The target is D-malate degradation protein R from Enterobacterales.

Target sequence: MPLALAHAILIPNLQHFQALYPGIEVVLVSSDKKTDLITEGVDCLVRLGALQDSSFISKRLGDIRMVTCAAPSYLQRHDRPETLADLDKHRAINFFSDHSRDVMEWKFIEDGSIVSLRPASSLLVDNSDILLSCGLAGLGIIQATLDAVAPHIASGALEEILPQYPSVSKPVSVMYPDRRYLSPKVRVFIDWFSDVLATQLR

Starting minibinder sequence: SDEAERAFLRALRAFARAKRRAASSDSLRSPAVAYILIRAGPGGNFEDFDIFVFFFPANDRDVRRAFRGFYRALRRFVEALRRRQ

Structure prediction before any mutation:
């Protein structure tokens, strides 16, 4: 369940933040509930993904790469895809929205242009942890954030495929109501997190 | 429901007022709580998520009470929205 920014970026660096600002007690909570309506109480918001219209000021902090990969066991049973068209002969594990019943499009960069595909899939999931587990089990090709798959690529549990067709990156942004009224603690948190991202996304 | 929404907005305004009163004494070195809420789950863009950050004074009883009221009202409002689906 926890997302790439939380596991790979925020939590590993939290001790450093607490050492810099020991008067700040951190309460860390996760939720699967949709809370679009709580922006009225928040001091700042970090978002992975495209921004929507809002009254908040936004600052782009960087981008997170998406990676197309599969387990060696899957690739042993199926020929390795070499082109985007080869995906028609493969099994994708893909996201769907329960409400809209839409399936996620995969976006690649081919010769500098964005190409959107809906690869054939025999397994649909609504959770990133389940997606990763299914990919590791060799049930099909997945597309996920680099932060989620990098340890598995390093260990050989997953292999990157189609590296000549890079996936479109996801932006990371911080949002806040008005910088002029940010408290000193909020400003140092934003600056700290921005520096951590810049260091880790090199 | 309309009742849950009105209660949420009332609690949000009370929390915001308490924070503003306490912020006049706030400084970088004063004790505080960073309440960090990480949301996960499906949305308009799959794998998207938000990290909500709330700062409030650690030693201000009015702010802590208002925050608890706000959070309770938010939970009730979110639950009411889910039941309408």

All structures here are generated by a model, and all effects on binding are predicted from them rather than measured.

The first trial puts proline in place of Phe46 in a binder loop, and predicted affinity is higher than for the starting design. Phenylalanine rests against target Phe95, Phe96, Ser97 and Met104, with a backbone hydrogen bond to target Lys170. Proline keeps only Phe95 of these and adds target Asp126, so the benefit may come from relieving the loop of a bulky ring. This variant becomes the reference, the best design so far, on which each swap is made and against which it is judged.

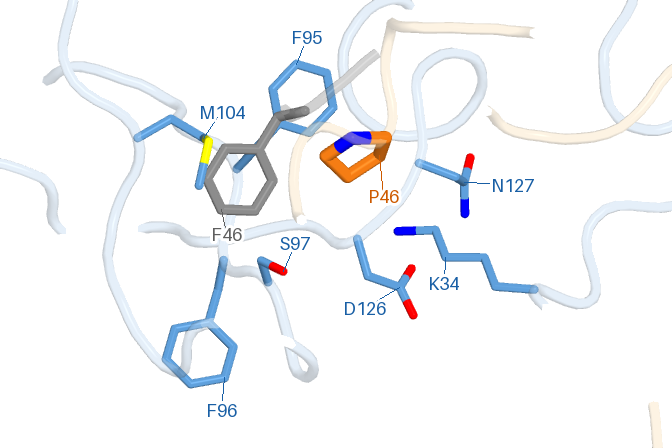
Proline (orange) in place of binder Phe46 (gray), with target residues including Phe95, Met104 and Asp126 in blue. Only one of the repeated predictions is pictured each time, with dashes for its possible hydrogen bonds; some don't hold up in repeat predictions, and the text doesn't count them.

With glycine in place of Arg13 in the binder's first helix, predicted affinity is essentially unchanged. Arginine forms a salt bridge with target Glu40, whereas glycine has no lasting contact with the target. The ion pair appears to contribute little, as is common where water competes for both charges. The reference keeps Arg13.

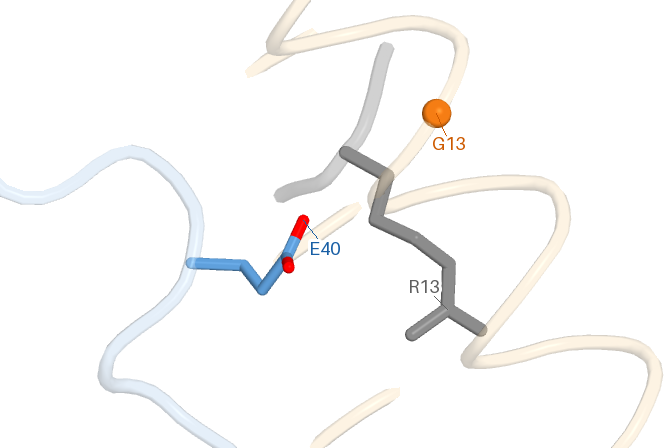
Glycine in place of binder Arg13, with target Glu40.

Phenylalanine in place of Leu74, in the binder's second helix, is predicted neither to stabilize nor to destabilize the complex. Leucine makes no persistent target contact in the reference, and the larger ring only grazes target Ile38. A new contact between binder Phe77 and target Thr35 brings no evident benefit, and Leu74 stays.

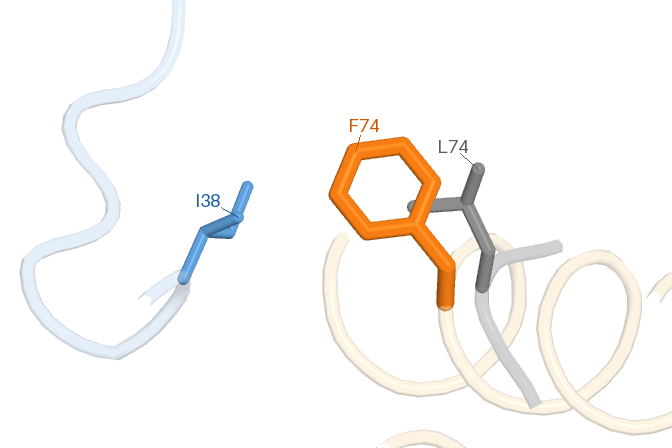
Phenylalanine in place of binder Leu74 near target Ile38, with the old binder superimposed on the new pose.

In the binder's first strand, tryptophan in place of Tyr35 leaves predicted affinity about the same. Both rings lie against target Val27 and Val29, which suggests that tyrosine already covers this small nonpolar patch adequately. Contacts added elsewhere, such as binder Pro42 with target Gln52, make no clear difference, and the swap is set aside.

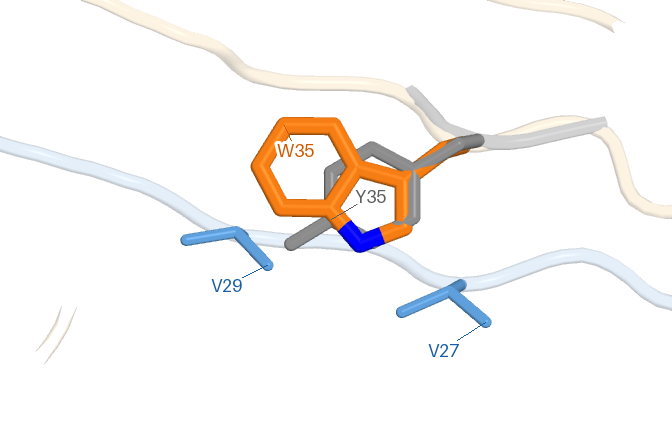
Tryptophan in place of binder Tyr35, with target Val27 and Val29.

Aspartate in place of Glu47, in the loop between the binder's strands, has no appreciable effect on predicted affinity. Glutamate touches target Phe95 and Thr145 and hydrogen-bonds to the latter's backbone. The shorter acid keeps Phe95 and forms a salt bridge with target Lys170, apparently trading one polar interaction for another of similar worth. Glu47 remains.

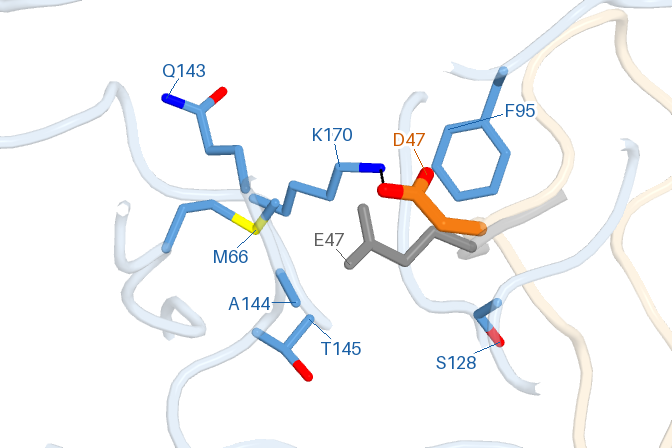
Aspartate in place of binder Glu47, with target Phe95, Thr145 and Lys170.

The next trial puts alanine in place of the binder's Pro46, and predicted affinity holds level. Alanine still meets target Phe95 but loses target Asp126. Since it does about as well as proline, the earlier gain probably owes more to removing phenylalanine than to proline's rigidity or the Asp126 contact. The reference retains proline.

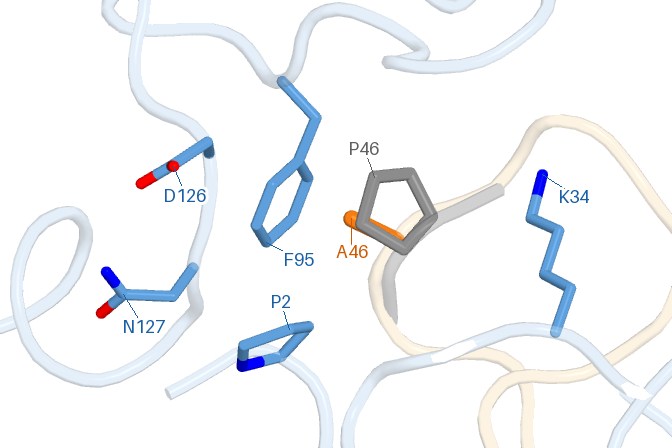
Alanine in place of binder Pro46, with target Phe95, Asp126 and Asn127.

Serine in place of Arg39, in the binder's first strand, is predicted to stabilize the complex greatly. In the reference, arginine simply leans against target Ser31 and Thr35. Serine hydrogen-bonds to the backbone of target Lys33 and Thr35 and to the Thr35 side chain. A short hydroxyl plausibly fits this target loop better than a long, positively charged side chain close to target Lys33 and Lys34. Farther away, binder Ala16 gains contact with target Glu40, and the polar bonds to target Lys185 rearrange. Ser39 joins Pro46 in the reference.

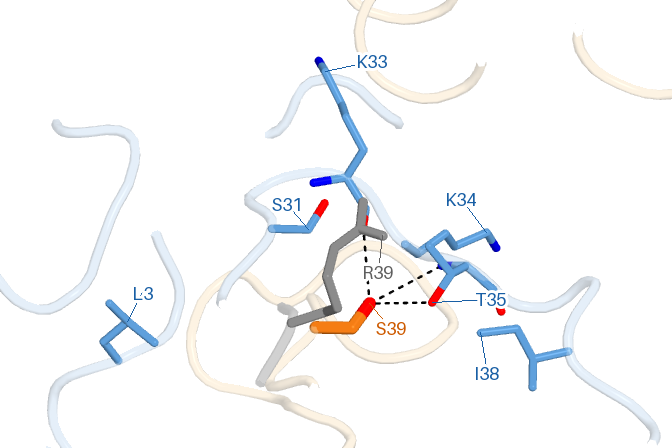
Serine in place of binder Arg39, with target Ser31, Lys33, Lys34 and Thr35.

With glycine in place of Ala32, at the start of the same binder strand, predicted affinity is lower. Both residues make backbone hydrogen bonds to target Gly23 and Glu25, so the local contacts do not explain the decline. Glycine's flexibility may make the strand costlier to hold in position; elsewhere, binder Ile38 loses touch with target Leu10. Alanine is kept.

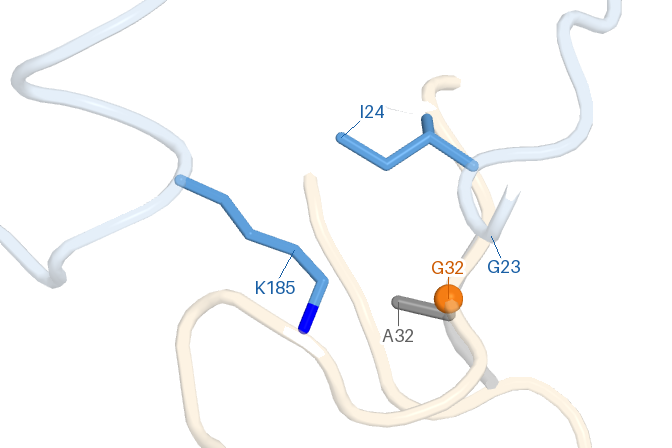
Glycine in place of binder Ala32, with target Gly23, Ile24 and Lys185.

Tryptophan in place of Phe52, in the binder's second strand, is predicted to destabilize the complex severely. Phenylalanine sits against target Ile38, Val42 and Leu45. Tryptophan keeps these, reaches target Asp36 and hydrogen-bonds to target Thr35. However, binder Ser39 and Ala40 lose their hydrogen bonds to the backbone of target Lys33 and Ser31 respectively, and binder Arg82 loses its salt bridge with target Asp32. The larger ring seems to disturb the neighbouring target loop at a cost that outweighs its own new contacts. Phe52 stays.

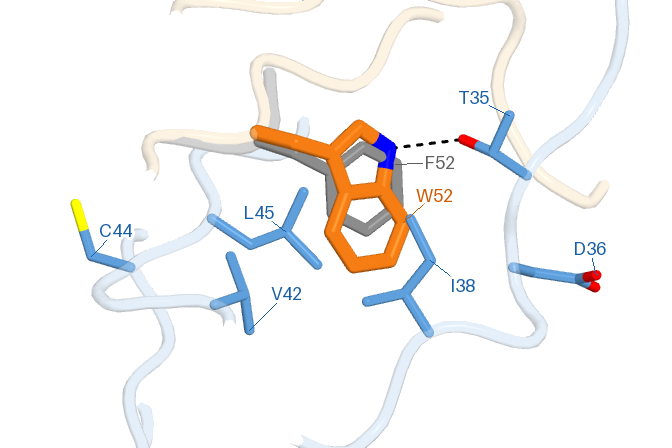
Tryptophan in place of binder Phe52, with target Thr35, Asp36, Ile38, Val42 and Leu45.

Tyrosine in place of Leu37, in the binder's first strand, gives higher predicted affinity. Leucine touches only target Val29, while tyrosine extends to target Ser31, Thr35 and Ile38 as well. Its ring probably covers surface that leucine cannot reach, and its hydroxyl is compatible with these partly polar surroundings. Binder Asn45 also meets target Phe95, although binder Ser39 gives up its bond to the backbone of target Lys33. The reference now carries Tyr37, Ser39 and Pro46.

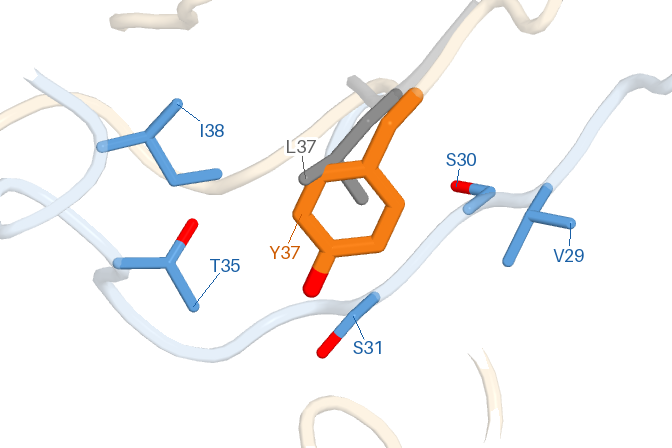
Tyrosine in place of binder Leu37, with target Val29, Ser31, Thr35 and Ile38.

When the loop between the binder's strands has aspartate in place of Pro42, predicted affinity is about the same. Proline contacts target Arg47 and makes a backbone hydrogen bond to target Lys34, whereas aspartate forms a salt bridge with that lysine. Binder Tyr37 and Ser39 gain hydrogen bonds, but binder Ala40 loses contact with Lys34. The changes appear to balance, and Pro42 is retained.

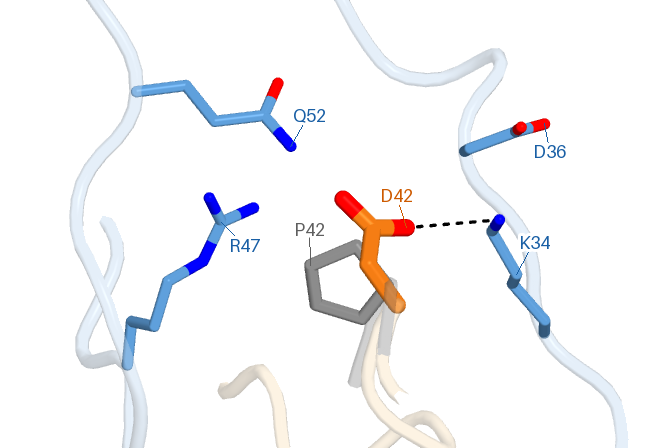
Aspartate in place of binder Pro42, with target Lys34 and Arg47.

Tyrosine in place of Phe55, in the binder's second strand, leaves the predicted stability of the complex unaltered. Phenylalanine occupies a largely nonpolar site that includes target Phe17, Tyr21, Ile24, Val186 and Phe189. Tyrosine loses the contacts with both target phenylalanines but hydrogen-bonds to the backbone of target Lys185, which may compensate. The swap is not carried forward.

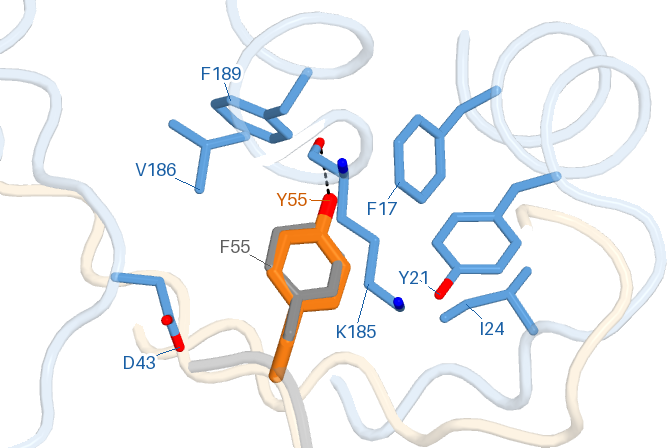
Tyrosine in place of binder Phe55, with target Phe17, Tyr21, Lys185 and Phe189.

At the same binder position, glutamine in place of Phe55 yields a predicted affinity close to that of the reference. Glutamine gives up most of the ring's nonpolar contacts, keeps the backbone hydrogen bond to target Asp43 and, like tyrosine, bonds to the backbone of target Lys185. An aromatic ring thus seems dispensable here, at least when a polar bond replaces it. The reference keeps Phe55.

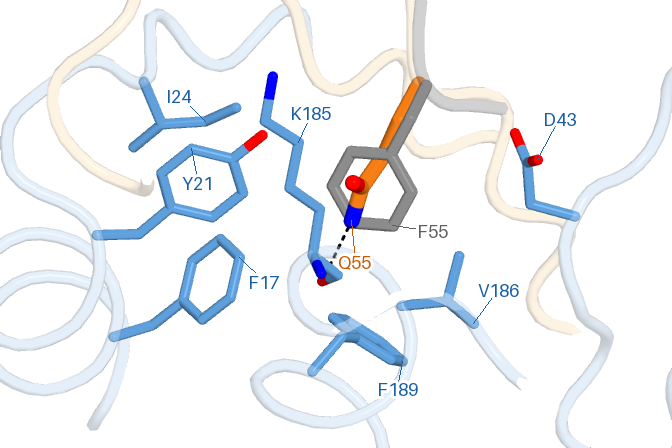
Glutamine in place of binder Phe55, with target Ile24, Asp43, Lys185 and Val186.

Valine in place of Leu28, in the loop before the binder's first strand, makes little difference to predicted affinity. Both side chains nestle against target Tyr21, Lys185 and Val188, and valine adds target Pro184. Backbone bonds to target Gly23 are lost while binder Ser27 and Ser30 gain bonds to target Lys185, suggesting that this loop has comparable ways to settle. Leucine stays.

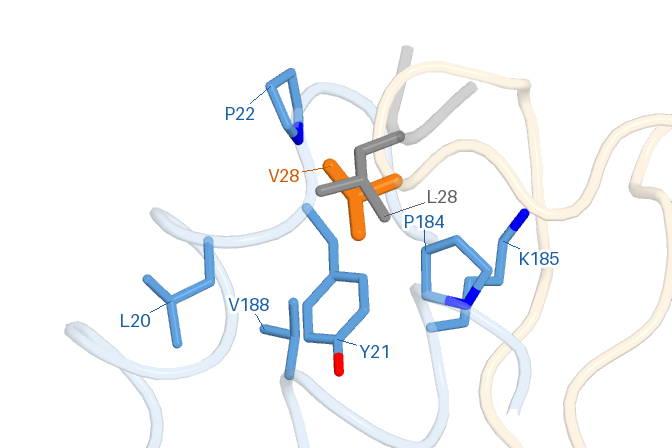
Valine in place of binder Leu28, with target Tyr21, Pro184, Lys185 and Val188.

With tryptophan in place of Asp50 in the binder's second strand, predicted affinity is much lower. Aspartate lies against target Leu45 and forms a salt bridge with target Arg47. Tryptophan touches both and reaches target Leu37 and Met175, but it cannot supply the negative charge. Binder Glu5 and Phe8 also lose contact with target Leu37, and binder Leu12 with target Ile38. The lost ion pair and crowding of the binder's first helix may both contribute, and this trial cannot separate them. Asp50 remains.

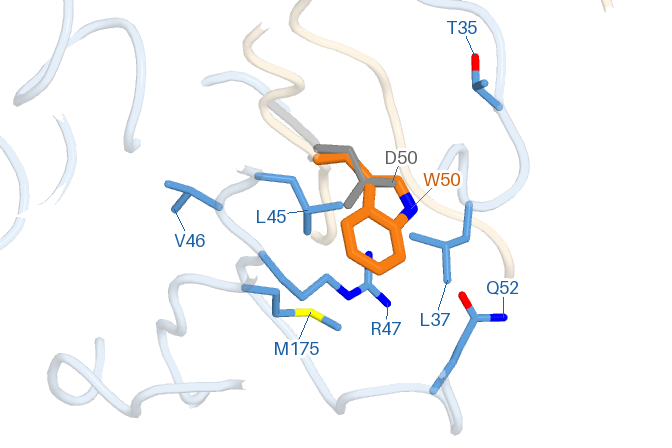
Tryptophan in place of binder Asp50, with target Leu37, Leu45, Arg47 and Met175.

Valine in place of Glu5, in the binder's first helix, is predicted to be neutral for the complex. Either residue touches target Leu37, and no other contacts change. A more hydrophobic partner for that leucine appears to offer no advantage here, so glutamate is kept.

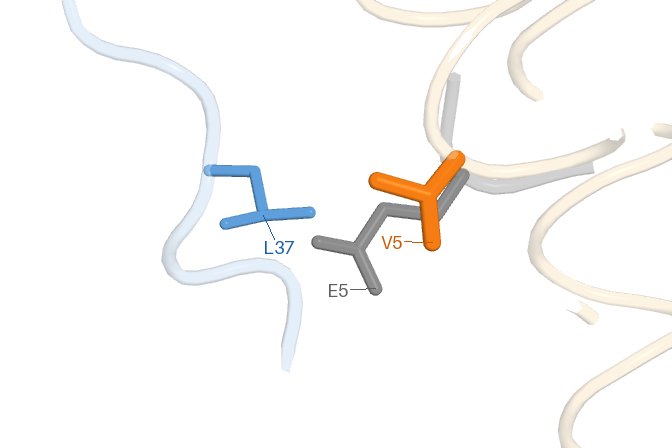
Valine in place of binder Glu5, with target Leu37.

Proline in place of the binder's Glu47 is predicted to destabilize the complex. In the current reference, glutamate contacts target Phe95, hydrogen-bonds to target Ser128 and forms a salt bridge with target Lys170. Proline merely brushes target Leu48 and Lys170. Given that aspartate is tolerated here, loss of the acidic group is a likely cause, though proline's constraint on the backbone may also matter. The reference is unchanged.

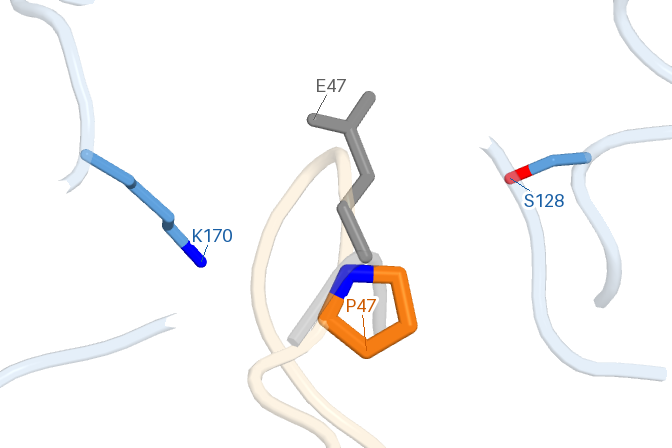
Proline in place of binder Glu47 near target Ser128 and Lys170, with the old binder superimposed on the new pose.

With serine in place of Ala32 in the binder's first strand, predicted affinity is effectively the same. Serine keeps the backbone pairing with target Glu25 and loses that with target Gly23, while binder Ser27 and Ser30 gain bonds to target Lys185. The tolerance of serine fits the idea that glycine's penalty comes from its flexibility. Ala32 is retained.

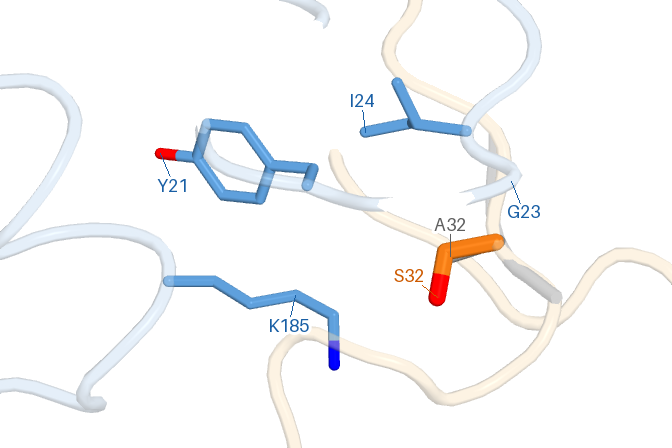
Serine in place of binder Ala32, with target Tyr21, Gly23, Ile24 and Lys185.

The best design overall has tyrosine in place of Leu37, serine in place of Arg39 and proline in place of Phe46. Its predicted affinity is much higher than that of the starting design, and its interface is modelled with confidence.

Final minibinder sequence: SDEAERAFLRALRAFARAKRRAASSDSLRSPAVAYIYISAGPGGNPEDFDIFVFFFPANDRDVRRAFRGFYRALRRFVEALRRRQ

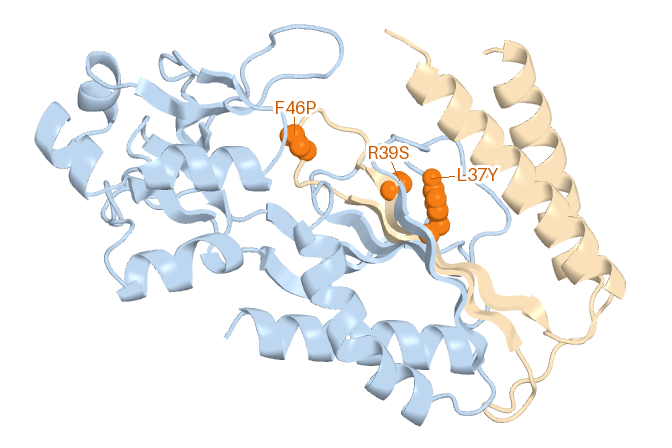
The whole final complex, with the target in pale blue, the binder in pale orange and the side chains that differ from the start as orange spheres.

Against this target, the predictions favor a binder whose two strands pair with the target's backbone, the first along target Gly23 to Lys33 and the second along target Asp43 to Leu48. Nonpolar side chains accompany that pairing, including binder Ile36, Ile38, Phe49, Ile51, Val53 and Phe54, although no trial tests these individually. Near target Ser31 to Thr35, the preferred binder residues are a small hydrogen-bonding serine at position 39 and a tyrosine at 37. On the binder's second strand, the predictions favor aspartate at 50, facing target Arg47, and phenylalanine at 52, against target Ile38, Val42 and Leu45. The intervening loop does best with a compact residue at 46 and an acid at 47, within reach of target Lys170.

The predictions disfavor tryptophan at binder positions 50 and 52, where added contacts come with losses elsewhere, and also glycine at 32, arginine at 39, phenylalanine at 46 and proline at 47. Binder positions 5, 13, 28, 35, 42, 55 and 74 accept the swaps tried with little change in predicted affinity, and so appear to leave a designer some freedom.